User: The target is a polymerase nucleotidyl transferase domain-containing protein from Hyphomicrobiales, paired with an 82-residue minibinder.

Target sequence: MAEGRKYDYPPLLAPGAHYLSLPEVKSLVVDRFSAGYQSARLKLYQQLEEFIQLLLTNNILGDLAIDGSFLTEKPNPNDVDVLLTYDFDISTSLSQIQNDLIDQINTSYLFENVDSLAIVRYPRDHPLFGSAIDVATMSNHYGIENSEAWTKGYVVFRLWETKIGCRIRS

Starting binder: NPMLDFLQEIIDILEELMKEFGKNGPEHIDLLKQIKETYEKIKDIIENGDEDDEDDKKELHRLKKRIYHLTFKLVDLIFRPN

What is the site like?

Expert: The binder's first and third helices cover a largely hydrophobic target surface including Val120, Leu128, Ile133 and Met138, beside polar Asp103, Asn106 and Asp115. All structures and binding effects here are computed, not measured.

User: Binder Lys57 has no steady contact, His61 hydrogen-bonds to target Asp115, and Lys73 salt-bridges target Asp103. Would K57D/H61E/K73H strengthen the grip?

Expert: No, the predicted grip is far weaker, and no reliable pose emerges. Making the binder more negative near two target aspartates probably hurts, though no single change can be blamed.

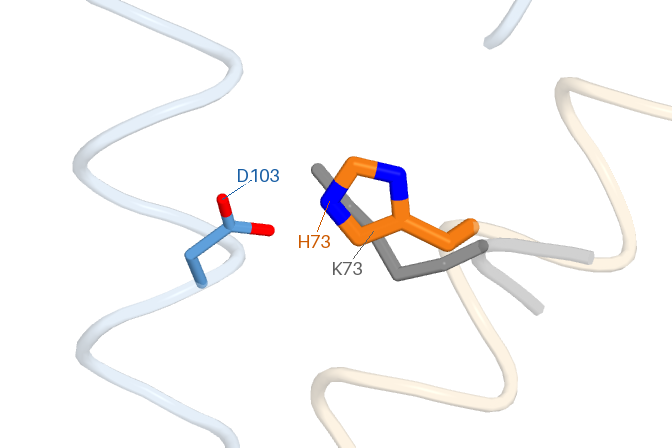
K73H overlaid on the earlier pose near target Asp103, with the old side chain gray, the new orange and the target blue. Only one of the repeated predictions is pictured each time, with dashes for its possible hydrogen bonds; only those that persist from model to model count as bonds in the text.

User: Binder His69 rests against target Asp103, Asn106 and Thr107, while Asp76 has no steady partner. Is the H69N/D76L mutant a better binder than the start?

Expert: Yes, it is predicted to be better and becomes the running best. Asn69 hydrogen-bonds to target Asp103 and Asn106, and Leu76 meets target Ser91 and Thr92. The amide's bonds, the added packing or both may help.

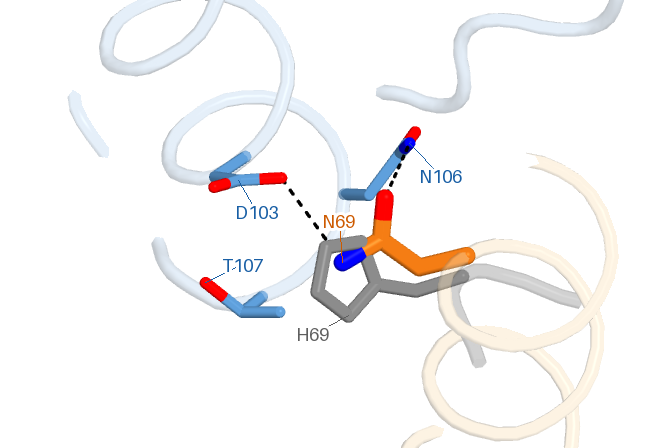
H69N beside target Asp103, Asn106 and Thr107.

User: Binder Phe6 touches target Ala132, Thr137, Met138 and His141. Lys65 salt-bridges target Asp115 and bonds to the Ser116 backbone. Does F6M/K65E favour binding or disfavour it?

Expert: It strongly disfavours predicted binding, leaving no trustworthy pose. Glutamate probably repels target Asp115, and losing the aromatic ring may add to the cost.

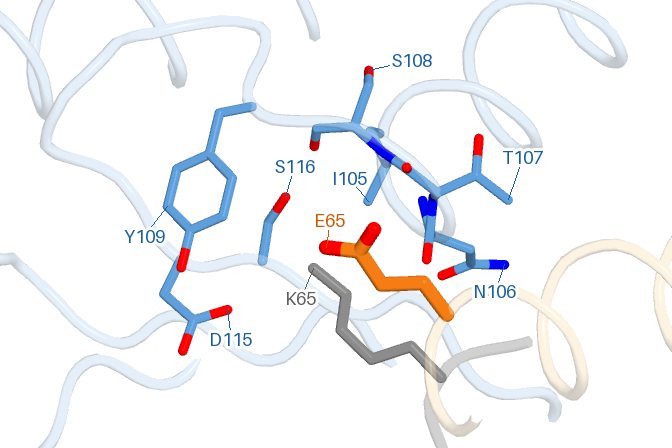
K65E overlaid on the earlier pose near target Asn106, Asp115 and Ser116.

User: Binder Phe72 contacts target Ile119, Val120 and Met138, and Phe79 contacts target Phe88, His126 and Pro127. How does F72Y/F79W affect the bound state?

Expert: Its modelled stability is about the same, so neither change is kept. Tyr72 hydrogen-bonds to target Tyr86 but leaves Ile119 and Met138, while Trp79 adds target Leu128. Gains and losses may cancel.

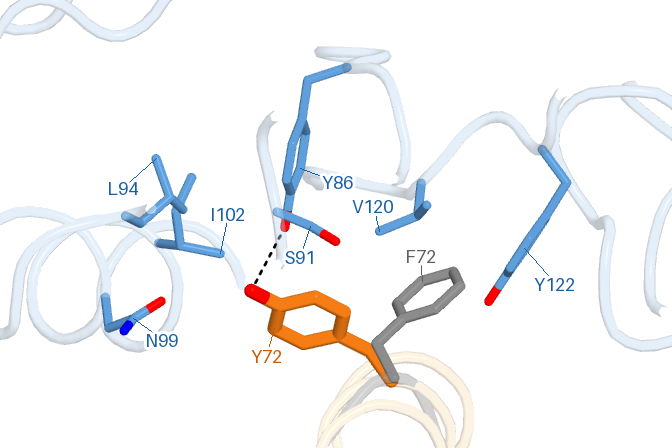
F72Y among target Tyr86, Ile102 and Val120.

User: Binder Glu9 lies against target Ala132, and Phe72 has those same hydrophobic partners. Is the binder improved by E9N/F72H?

Expert: It appears not; predicted binding worsens greatly. Asn9 holds no steady contact, His72 touches target Val120 and bonds to Tyr122, and the pose shifts, costing binder Phe6 some packing. A small polar ring may suit this patch poorly, though E9N could contribute.

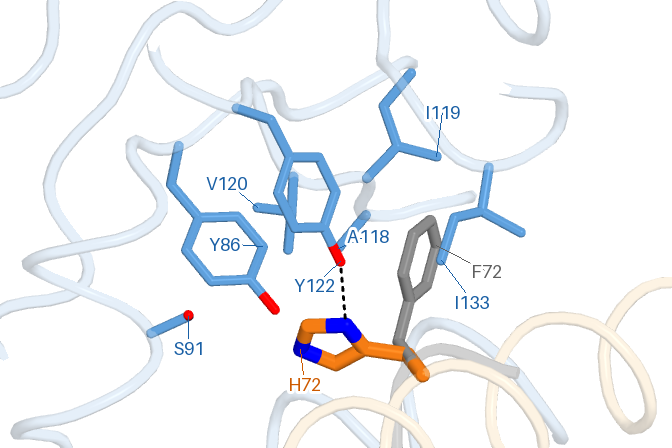
F72H near target Ile119, Val120 and Tyr122.

User: Binder Leu60 makes no lasting target contact. Would L60V/F72I, again replacing the ring beside target Val120, strengthen the grip?

Expert: Yes, it strengthens predicted binding, and both changes join the running best. Val60 makes no lasting contact either, and Ile72 retains only target Val120. A compact hydrophobic side chain may fit more easily, but the contacts don't explain the gain.

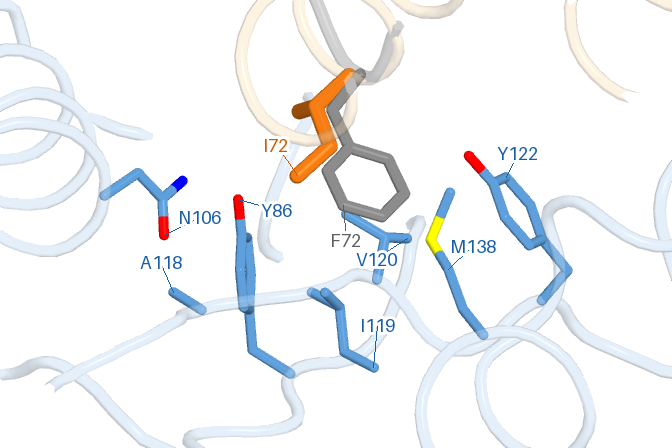
F72I near target Ile119, Val120 and Met138.

User: Binder Lys65 bonds to target Asp115 and Ser116, and Tyr68 leans on target Leu117 and Met138. Is K65R/Y68R better than the running best?

Expert: No, it is predicted to be far poorer. Arg65 keeps the salt bridge, and both arginines bond to target Asn106, which loses its hydrogen bond from binder Asn69. Binder His61 also loses packing. Two bulky cations may disrupt this polar network.

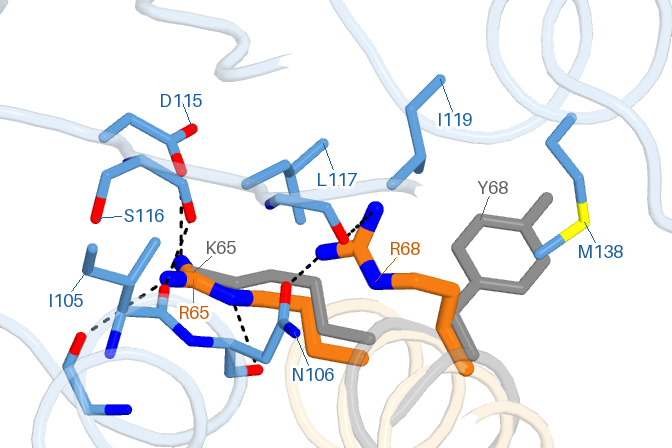
K65R/Y68R around target Asn106, Asp115, Leu117 and Met138.

User: Binder Leu14 touches target Ile133, Lys65 pairs with target Asp115, and Val75 meets target Tyr122 and Leu128. Does L14I/K65R/V75I favour binding or disfavour it?

Expert: Neither, the prediction suggests, so the running best stands. Ile14 only grazes target Ile133, Ile75 trades target Tyr122 for Ile133, and Arg65 keeps the salt bridge. These conservative changes seem to preserve the essential chemistry.

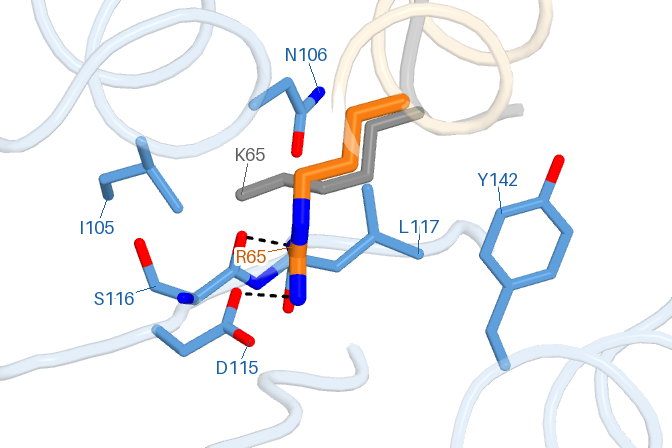
K65R beside target Asp115, Ser116 and Leu117.

User: Binder Pro2 brushes target His141, while Val75 and Phe79 cover the target loop from Tyr122 to Leu128. What does P2E/V75L/F79Q do to the bound state?

Expert: The modelled complex is greatly destabilised. The pose shifts, Glu2 has no steady partner, Leu75 moves to target Ile133, and Gln79 only skims the surface. Lost hydrophobic cover on the loop is a plausible cause.

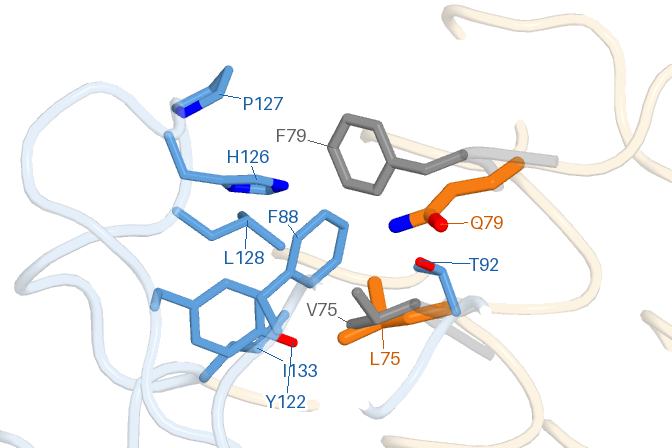
V75L/F79Q near target Phe88, His126, Pro127 and Ile133.

User: Binder Glu16 has no stable contact, and Phe21 just reaches target Pro127. Is the binder improved by E16K/F21K?

Expert: It appears not; predicted binding hardly changes, and the mutant is set aside. Neither lysine engages the target steadily, probably because both positions are peripheral.

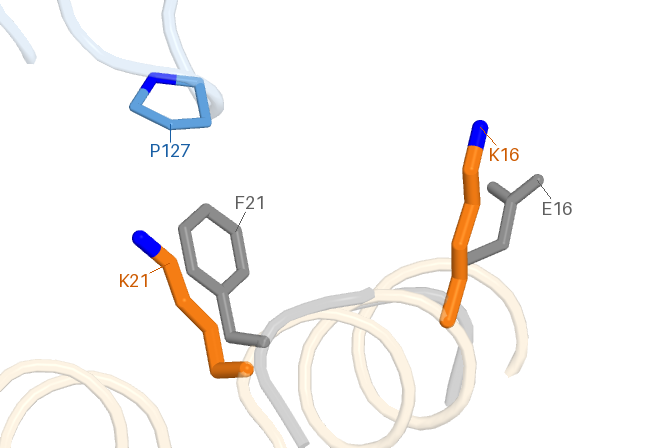
E16K/F21K with target Pro127.

User: Binder His61 and Lys65 both bond to target Asp115. Would H61E/K65R strengthen the grip?

Expert: No, computed binding stays roughly where it was, so neither is kept. Glu61 sits near the like-charged target Glu145, while Arg65 keeps the salt bridge and adds a bond to the target's Asn106 backbone, perhaps compensating.

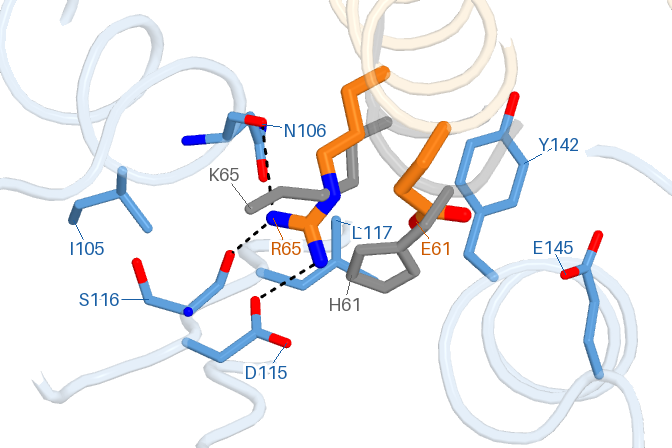
H61E/K65R near target Asn106, Asp115 and Glu145.

User: Binder Leu14 meets target Ile133, Asn69 bonds to target Asp103 and Asn106, and Leu76 covers target Ser91 and Thr92. Is L14F/N69Q/L76N better than the running best?

Expert: No, they are predicted to be on par, and the running best stays. Phe14 retains its contact, Gln69 packs without the hydrogen bonds, and Asn76 bonds to target Ser91. Bonds gained may offset those lost.

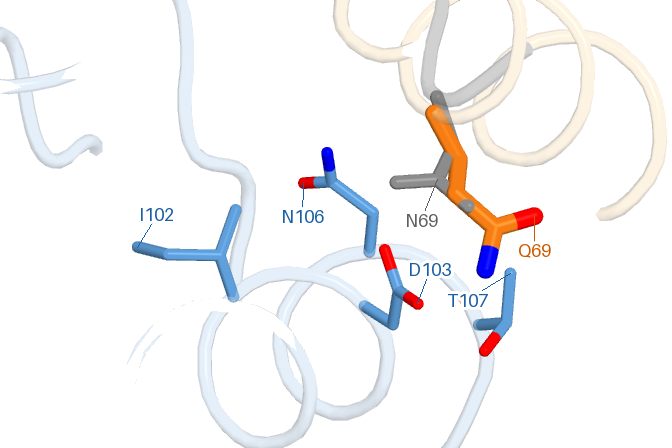
N69Q beside target Asp103, Asn106 and Thr107.

User: Binder Thr71 touches target Ile133, and Lys73 pairs with target Asp103. Does T71I/K73Y favour binding or disfavour it?

Expert: It heavily disfavours predicted binding. Ile71 still touches target Ile133, but Tyr73 finds no steady partner. The lost salt bridge is the likeliest reason, consistent with the mutant containing K73H, though neither isolates it.

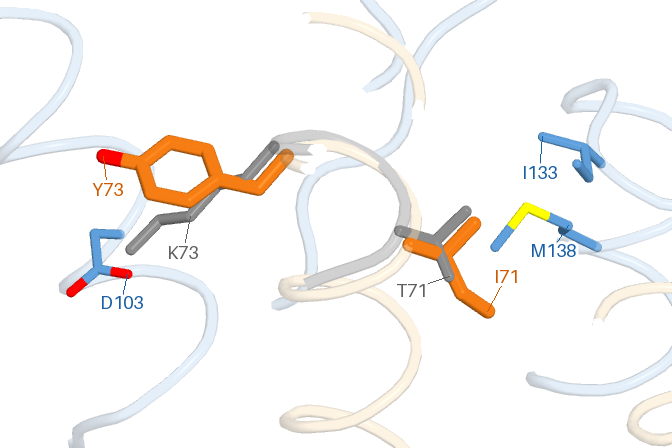
T71I/K73Y near target Asp103, Ile133 and Met138.

User: Binder His61 bonds to target Asp115, Asn69 to target Asp103 and Asn106, and Val75 sits against target Tyr122 and Leu128. How would you characterise the impact of H61E/N69R/V75A?

Expert: The computed bound state is sharply destabilised. Glu61 and Arg69 lose those hydrogen bonds, and Ala75 scarcely reaches target Tyr122. Giving up polar bonds and loop packing together probably costs too much.

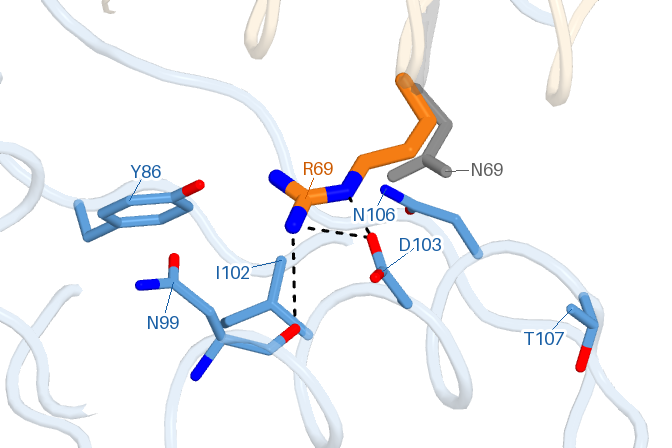
N69R near target Asp103, Asn106 and Thr107.

User: Binder Phe21 grazes target Pro127, Arg66 has no steady partner, and Tyr68 rests on target Leu117 and Met138. Is the binder improved by F21K/R66I/Y68A?

Expert: It appears so in the prediction, and all three enter the running best. Lys21 and Ile66 make no lasting contact, but target Tyr142 now meets binder Ala68, Phe6 and Lys64, also bonding to the Lys64 backbone. Removing the large ring may let that target tyrosine settle in, though the other changes could contribute.

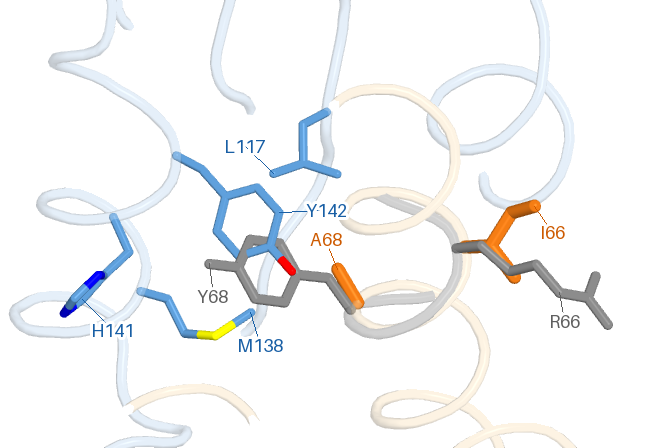
R66I/Y68A near target Leu117, Met138 and Tyr142.

User: Binder Ala68 touches target Tyr142, and Asn69 bonds to target Asp103 and Asn106. Would A68Y/N69H, restoring both starting residues, strengthen the grip?

Expert: No, it weakens the predicted grip. Tyr68 contacts target Leu117, Met138 and Tyr142, but binder Phe6 and Lys64 lose that tyrosine, and His69 lacks the bond to target Asp103. Either loss may outweigh the added packing.

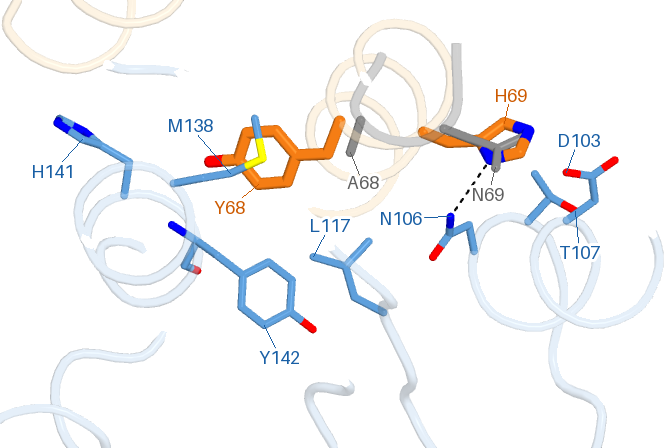
A68Y/N69H among target Asp103, Asn106, Met138 and Tyr142.

User: Which design is best overall?

Expert: The one carrying F21K/L60V/R66I/Y68A/H69N/F72I/D76L, which is predicted to bind far better than the start, with a confidently modelled interface.

Final binder: NPMLDFLQEIIDILEELMKEKGKNGPEHIDLLKQIKETYEKIKDIIENGDEDDEDDKKEVHRLKKIIANLTIKLVLLIFRPN

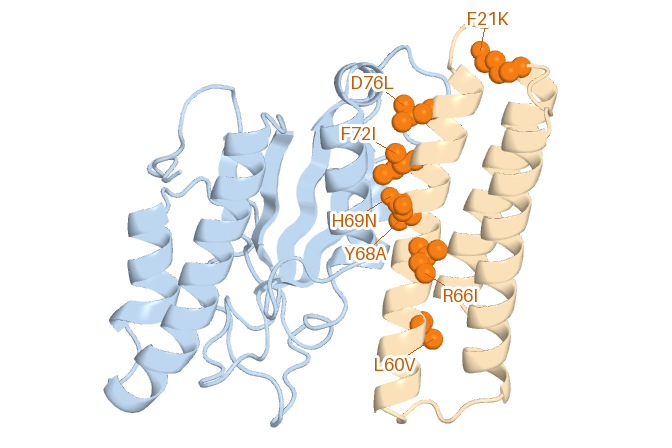
The final complex, with the target pale blue, the binder pale orange and side chains differing from the start as orange spheres.

User: What does this target want from a binder?

Expert: The predictions favour positive charges at binder positions 65 and 73, facing target Asp115 and Asp103. Lysine serves at both, and arginine can be tolerated at 65. They also favour a short amide at 69, bonding to target Asp103 and Asn106, and a small residue at 68 beside target Tyr142.

Around these, the favoured packing is hydrophobic: binder Ile72 on target Val120, Leu76 on target Ser91 and Thr92, and valine or isoleucine at 75 with an aromatic at 79 on the target loop. On the binder's first helix, Phe6 reaches the target helix around Met138, while Ile10, Ile13, Leu14 and Leu17 cover target Ile133 and Leu128.

The predictions argue against an acid at 65, losing the charge at 73, paired arginines at 65 and 68, histidine at 72, and thinning the packing at 75 or 79. Because every mutant combines changes, each of these preferences remains an inference.